The target was a bacterial polymerase nucleotidyl transferase domain-containing protein.

Target sequence: MPVRSLNSSVLKWPDEKSVVNSLKEWVEEIAKSQRDIKKVGYFGSYSRGDWGVGSDLDVIIVMKNTAIPFDKRSEKWDLSKIPVPVDLLIYTEDEIEKMKNSNAKFYKIVEEEIKWIYP

Starting nanobody, numbered sequentially along the chain: QVQLVESGGGLVQAGGSLRLSCAASGSEFRLRSMGWYRQAPGKQREVVATSTLGGSTFYADSVKGRFTISRDNDKNTVDLQMNNLKPEDTADYYCRAKEHVPGFLKVDYWGQGTQVTVSS

A model of the two together, with the target as the first chain:
């Protein structure tokens, strides 16, 4: 049985507009104290338009630099304002350039899908 | 290729606890976002908790303060500690891995699930 009919078939999962507005508000907050942020964008199912129940928001932040290891970069950031799970990836400009120059498969996907919403 | 094997489900009385574990195969576990989802009979699959590559966590409102997701990149596992279980937590629980690869369509991997039944 499709479970969409149980109680709130209209509002099962936040749509792209709602999620992107929340992302923009969140970025405005963190950019006040994080001057090294250069770009913020989203990719994946929300960018492609094929999101559904359970979809997360795939977010990339590009920073000028950071000394924090990749797998620890987002630990201090409060993402609770965004109404879906967030898959937050934080790269430096140098790291992005290296992915581009090495023809990394991930970079190609991001380049095709990314929607930059900051600055 | 990613294979996910869940364990730890079972029958428990309300107020009890269970710990679910998901073992993930593959050499690039650190490049995956992991999560736990659940589906009760006749209901839509819903997110329970996620752990992203950067260490961020997300919890559904219905489980906040009761459930804890934890990740061990050395053991390639993601666990869900479920405390103060309620009958409404009864569901099949699924481990999900999201992998960032070219080919982008349907990059999610799901386990076969483990059943949790909470009796009143």

All structures and effects on binding were computed, and none was tested by experiment.

The p.Leu53Ile/p.Phe58His/p.Gly103Leu variant altered two CDR2 residues and one in CDR3 of the starting nanobody, which could not be placed reliably on the target. In its presence, predicted binding appeared diminished. Its placement was also uncertain, so the starting sequence remained the working design.

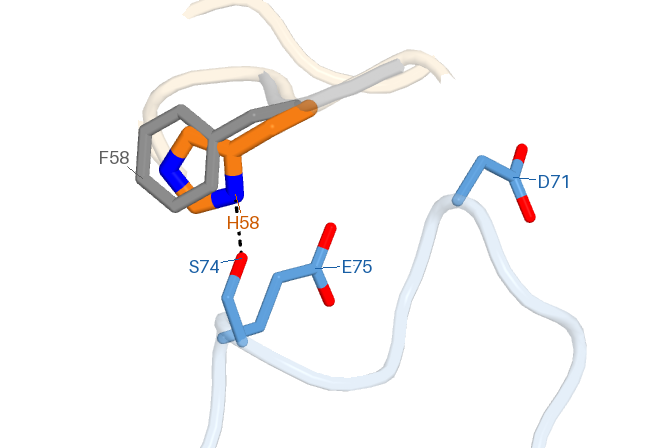
The p.Phe58His change near target Asp71, Ser74 and Glu75, with the old binder laid onto the new pose (old side chain gray, new orange, target residues blue). Throughout, dashed lines are the polar contacts of just the one model drawn; only those that persist from model to model count as bonds in the text.

The p.Ser33Thr/p.Leu53Ile/p.Phe104Leu variant changed one residue in each CDR, again with no known contacts. Its modeled binding strength seemed higher, and it became the working design. Binder Thr33 hydrogen-bonded to target Asp87, Ile53 rested against target Phe70 and Asp71, and Leu104 found no stable partner. These polar and nonpolar contacts may together have settled the binder in place.

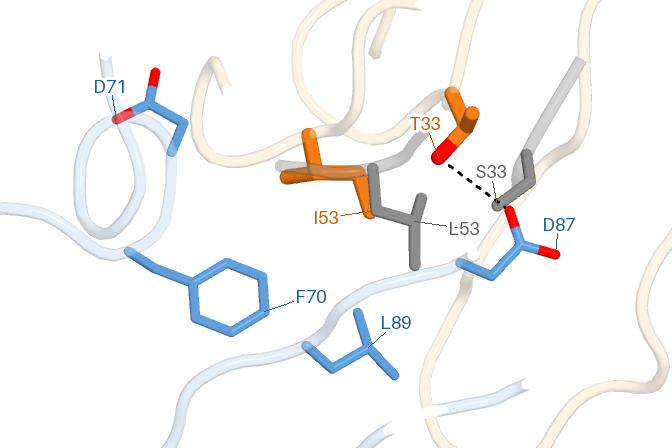
The p.Leu53Ile and p.Ser33Thr changes beside target Phe70, Asp71, Asp87 and Leu89.

In CDR3, p.Lys98Tyr/p.Gly103Asp/p.Lys106Met removed the salt bridges from Lys98 to target Asp56 and Asp87 and from Lys106 to target Asp58; Gly103 had grazed target Lys105 and Phe106. The predicted interaction suffered greatly. No dependable binding mode remained, probably because an acidic patch now faced a loop stripped of two positive charges and given a negative one.

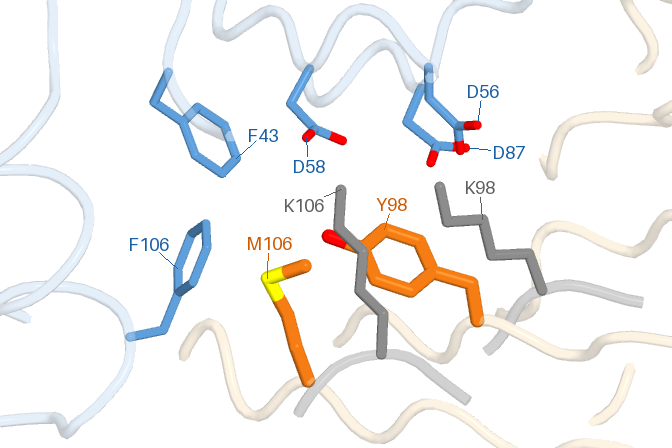
The p.Lys98Tyr and p.Lys106Met changes near target Asp56, Asp58 and Asp87.

The p.Thr52Ser/p.Leu105Ser variant trimmed CDR2 Thr52, which brushed target Ser74, Leu79, Val86 and Leu88, and CDR3 Leu105, which had no lasting contact. Introducing these changes lowered the predicted affinity. Of those target residues, Ser52 reached only Val86. Binder Thr50 gained contact with target Pro85, but binder Ser56 lost backbone hydrogen bonds with target Ser74 and packing against Trp77, suggesting that CDR2 had shifted.

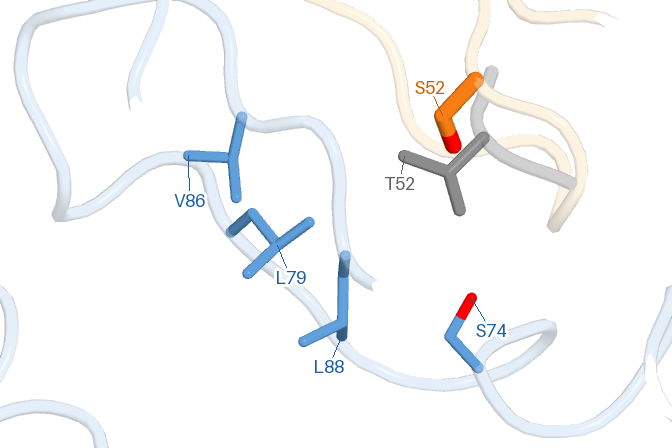
The p.Thr52Ser change among target Ser74, Leu79, Val86 and Leu88.

The p.Gly54Trp/p.Ser56Asn/p.Lys98His changes struck three connected sites. Binder Gly54 formed backbone hydrogen bonds with target Ser74 and Glu75, Ser56 bonded to Ser74 and lay against Trp77 and Leu79, and Lys98 held its salt bridges. They rendered the binder far less potent in the prediction, with no reliable placement. Tryptophan may have crowded the close backbone approach, while mostly neutral histidine would replace lysine poorly.

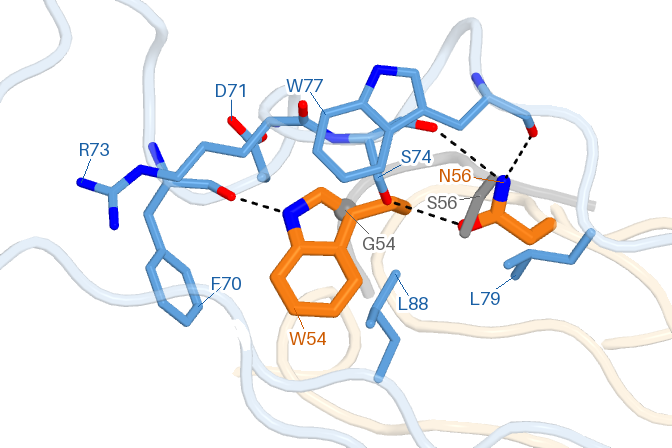
The p.Gly54Trp and p.Ser56Asn changes near target Asp71, Ser74, Trp77 and Leu79.

The p.Thr52Ser/p.Thr57Ile variant paired the loss of the Thr52 methyl group with replacement of CDR2 Thr57, whose backbone bonded to target Trp77 and Leu79. In its presence, computed binding appeared diminished. Ile57 made no steady contact, and binder Ser56 lost its packing against both residues, although Thr50 again reached target Pro85. The loop had probably loosened along this edge.

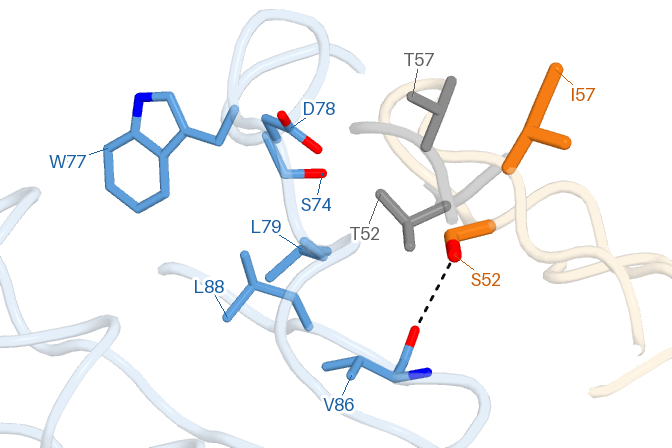
The p.Thr52Ser and p.Thr57Ile changes near target Trp77, Leu79 and Val86.

The p.Pro102Gly/p.Leu105Ser variant altered CDR3, where Pro102 just reached target Phe106 and Leu105 had no regular partner. Its predicted binding strength seemed higher, and it became the working design. Gly102 skimmed target Asn103 and Phe106, and Ser105 skimmed target Lys105 and Ile109. Binder Leu104 now nestled against target Phe43, Phe106 and Ile109, so a more flexible loop may have delivered it to this hydrophobic surface.

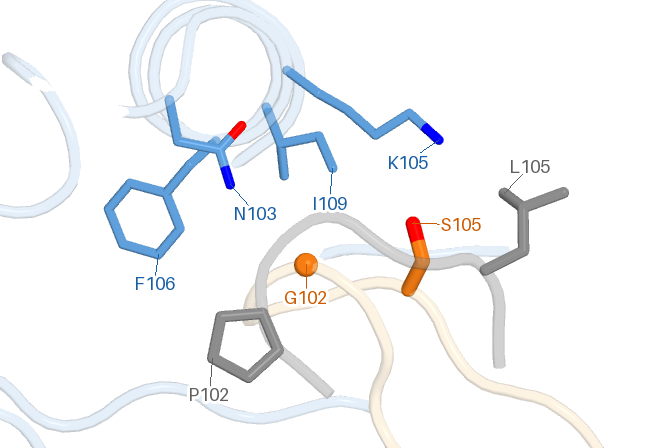
The p.Pro102Gly and p.Leu105Ser changes beside target Asn103, Lys105, Phe106 and Ile109.

With p.Arg30Leu/p.Ser105Phe, CDR1 lost the arginine that formed a salt bridge with target Asp71, and a ring replaced the lightly engaged Ser105. The modeled interaction suffered severely, and the binder's position became uncertain. Leucine could not pair with the carboxylate, and phenylalanine may have been too bulky.

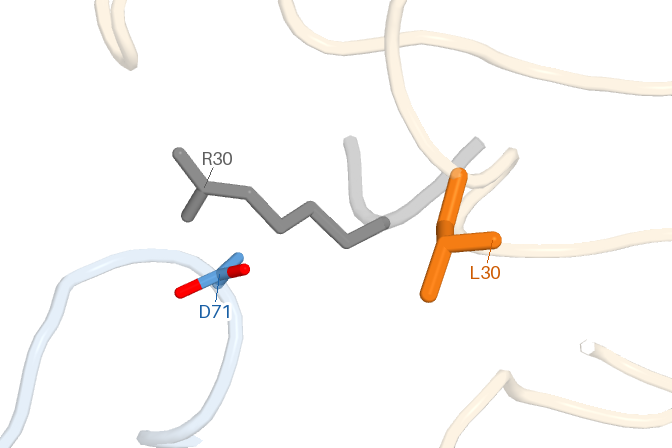
The p.Arg30Leu change beside target Asp71.

The p.Tyr59Asp/p.Leu104Val/p.Ser105Lys variant changed CDR2 Tyr59, whose backbone bonded to target Ser80, along with the well-packed Leu104 and its neighbor Ser105. Introducing these changes lowered the computed affinity. Asp59 kept the bond, but Val104 only grazed target Ile109 and Lys105 of the binder made no persistent contact. Valine was probably too short to span the hydrophobic patch.

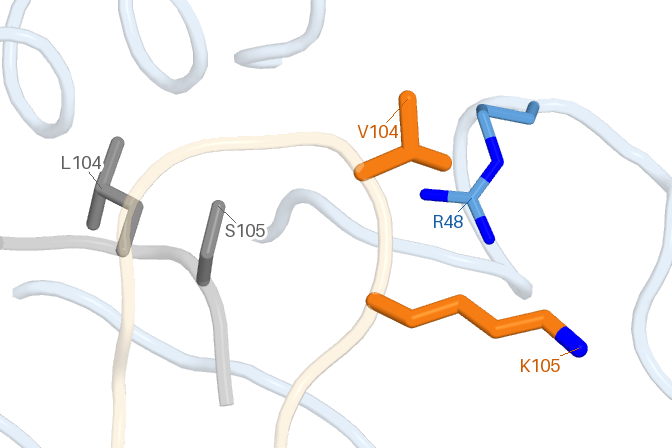
The p.Leu104Val and p.Ser105Lys changes with target Arg48, the old binder laid onto the new pose.

The p.Thr52Val/p.Gly54Arg/p.Lys98His changes affected the lightly touching Thr52, the backbone-bonded Gly54 and Lys98, now paired with target Asp56. They rendered the binder much less potent in the model, leaving no trustworthy complex. Crowding at position 54 and lost charge at position 98 were again plausible causes, but could not be separated.

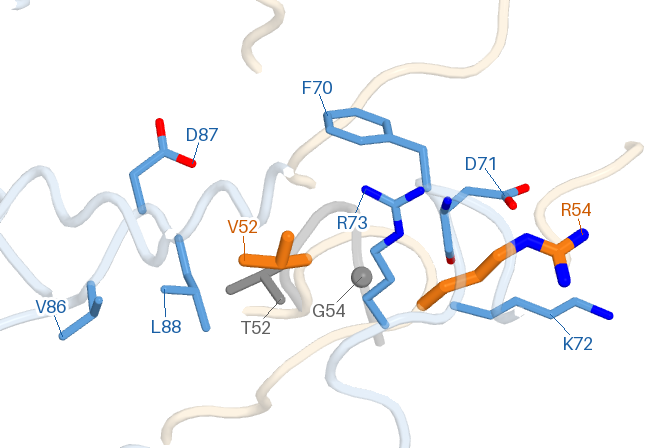
The p.Gly54Arg and p.Thr52Val changes near target Asp71, Arg73 and Val86, with the variant laid onto the earlier design's pose.

The p.Thr57Asn/p.Tyr59Phe variant replaced two CDR2 residues whose backbones bonded to target Trp77, Leu79 and Ser80. In its presence, predicted binding appeared sharply diminished. Both positions disengaged, and binder residues 54, 56 and 58 lost contacts too, although framework Val47 reached target Trp13. The original side chains may have held the backbone in its bonding shape.

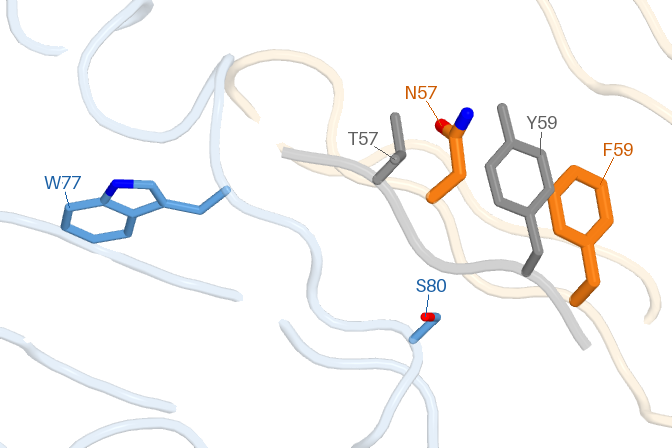
The p.Thr57Asn and p.Tyr59Phe changes near target Trp77 and Ser80.

The p.Gly54Ser/p.Ser56Leu variant enlarged two CDR2 residues that hydrogen-bonded to target Ser74. Its computed binding strength seemed far lower than the working design's, and it could not be positioned reliably. Even a small side chain at 54 may have disturbed the turn, though leucine's share was unknown.

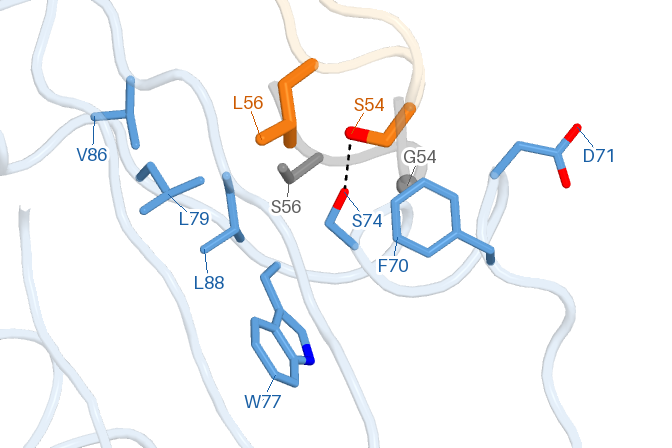
The p.Ser56Leu and p.Gly54Ser changes near target Ser74, Trp77, Leu79 and Leu88.

The p.Gly54Pro/p.Phe58Trp variant changed the same glycine together with Phe58, which lay against target Leu79, Ser80, Val84 and Pro85. The predicted interaction suffered heavily, with no settled arrangement. Proline restricts the backbone and lacks an amide hydrogen, and tryptophan may have overfilled the phenylalanine site.

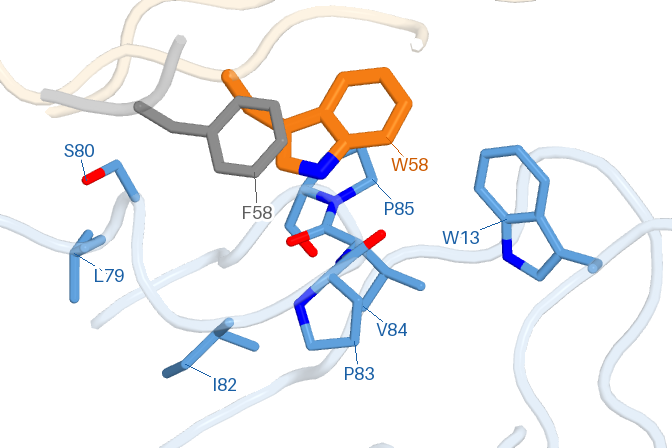
The p.Phe58Trp change near target Trp13, Leu79, Val84 and Pro85.

The p.Gly54Thr/p.Gly55His/p.Ser56Lys variant rebuilt the CDR2 tip that bonded to target Ser74, including Gly55, which brushed target Asp71 and residues 74 to 76. Introducing these changes greatly lowered the expected affinity. No credible complex emerged, perhaps because three larger residues could not follow the target's backbone so closely.

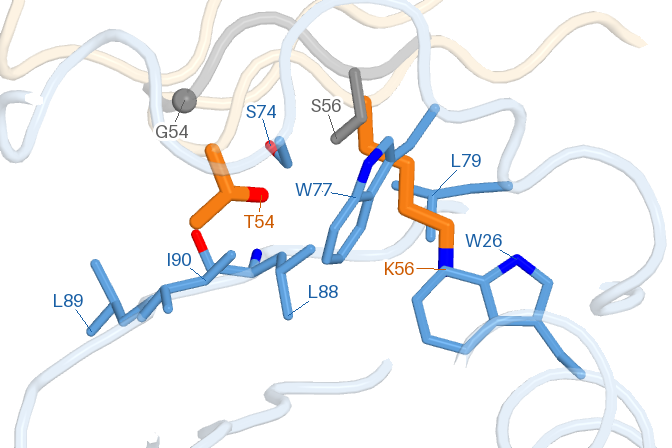
The p.Ser56Lys and p.Gly54Thr changes near target Ser74, Trp77 and Leu88, with the variant laid onto the earlier design's pose.

The p.Gly54Asp/p.Ser56Ala changes added a charge and removed a hydroxyl at the two binder positions bonded to target Ser74. They rendered the binder far less potent in the prediction, and its placement became unclear. Aspartate near target Asp71 and Glu75 may have added repulsion to the cost of losing glycine.

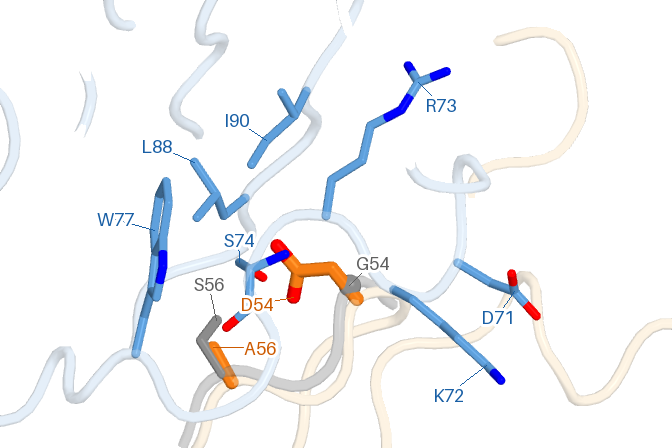
The p.Gly54Asp and p.Ser56Ala changes near target Asp71, Ser74 and Trp77, with the variant laid onto the earlier design's pose.

The p.Thr52Ser/p.Ser56Ile/p.His100Phe variant changed the loosely engaged Thr52, the hydrogen-bonded Ser56 and CDR3 His100, which bonded to target Asp87 and touched Leu89. In its presence, modeled binding appeared enhanced, and it became the working design. Ser52 bonded to the backbone of target Val86, Ile56 packed against target Leu79 and Leu88, and Phe100 covered target Phe43, Asp58, Asp87 and Leu89. The backbone of binder Gly54 now bonded to target Asp71, and that of Ile53 to Ser74. Added hydrophobic contact probably outweighed the lost hydrogen bonds. Since Ser52 had also accompanied two declines, its value seemed to depend on the changes around it.

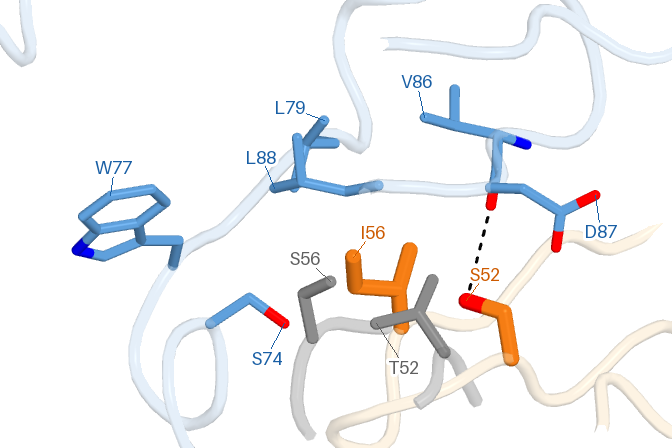
The p.Ser56Ile and p.Thr52Ser changes beside target Leu79, Val86 and Leu88.

The p.Arg30Gly/p.Gly54His/p.Phe58Leu variant replaced two binder residues bonded to target Asp71 and the ring resting on target Val84 and Pro85. Its predicted binding strength seemed far lower, and no reliable binding mode survived. Disturbing both links to Asp71 while shrinking the ring probably removed too much support.

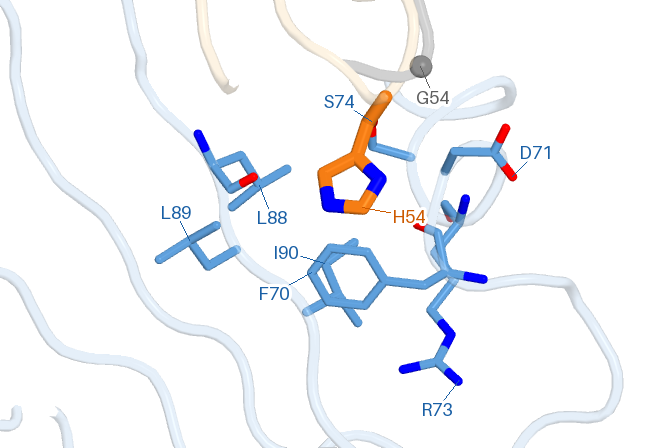
The p.Gly54His change near target Phe70, Asp71 and Ser74.

The p.Phe58Leu/p.Gly102Lys variant combined the same ring replacement with a change at Gly102, which lightly touched target Met99, Asn103 and Phe106. The computed interaction suffered greatly, leaving the binder's position unresolved. Leucine may have covered target Pro85 poorly, or lysine may have hindered CDR3 near target Lys105.

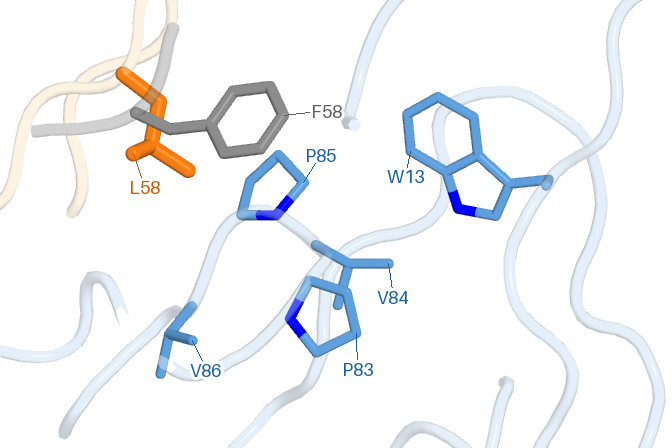
The p.Phe58Leu change near target Trp13, Val84 and Pro85.

The p.Glu28Thr/p.Glu99Gln/p.Asp108Ile variant removed three acidic residues from CDR1 and CDR3, none in steady contact with the target. Introducing these changes markedly lowered the predicted affinity. The replacements made no lasting contacts either. Elsewhere, binder Arg30 and Leu31 lost packing against target Asp71, and Thr33 against Asp87, while binder Arg32, Phe58 and Lys98 gained contacts. These shifts did not explain the size of the loss.

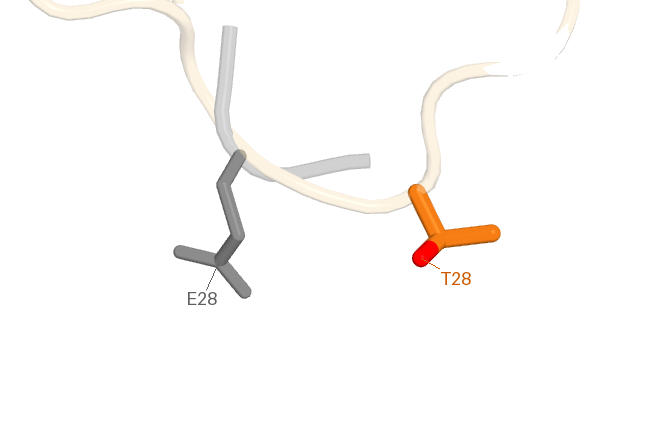
The p.Glu28Thr change, with the old binder laid onto the new pose and no target residue close enough to be drawn.

The best design thus carried p.Ser33Thr/p.Thr52Ser/p.Leu53Ile/p.Ser56Ile/p.His100Phe/p.Pro102Gly/p.Phe104Leu/p.Leu105Ser. It was predicted to bind far better than the starting nanobody, through a confidently modeled interface.

Final sequence: QVQLVESGGGLVQAGGSLRLSCAASGSEFRLRTMGWYRQAPGKQREVVATSSIGGITFYADSVKGRFTISRDNDKNTVDLQMNNLKPEDTADYYCRAKEFVGGLSKVDYWGQGTQVTVSS

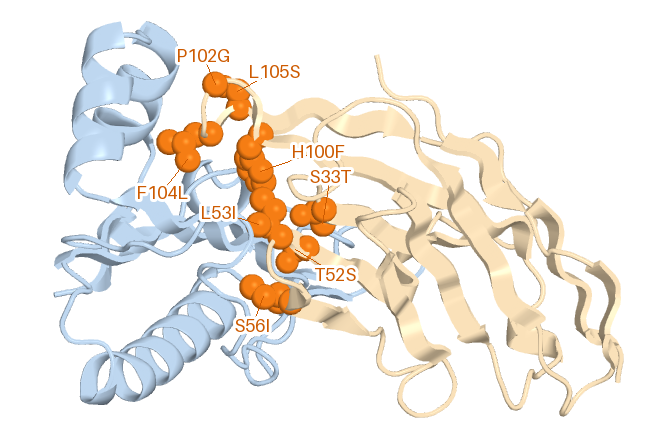
The whole final complex, with the target pale blue, the binder pale orange and side chains that differ from the start as orange spheres.

The predictions favored a binder that met the target's acidic residues with positive charge: Arg30 against target Asp71, and Lys98 and Lys106 against target Asp56, Asp58 and Asp87, supported by a hydrogen bond from Thr33. They also favored fitted hydrophobic side chains: Ile56 on target Leu79 and Leu88, Phe58 on Val84 and Pro85, Phe100 on Phe43 and Leu89, and Leu104 on Phe43, Ile60, Phe106 and Ile109. Small residues suited binder positions 52, 102 and 105, and every variant lacking Gly54 fared far worse. Because changes always came in groups, these individual preferences remained inferences. The models argued against removing the basic residues, adding a side chain at 54, replacing Thr57 or Phe58, shortening Leu104, or assuming that residues without target contacts could be changed freely.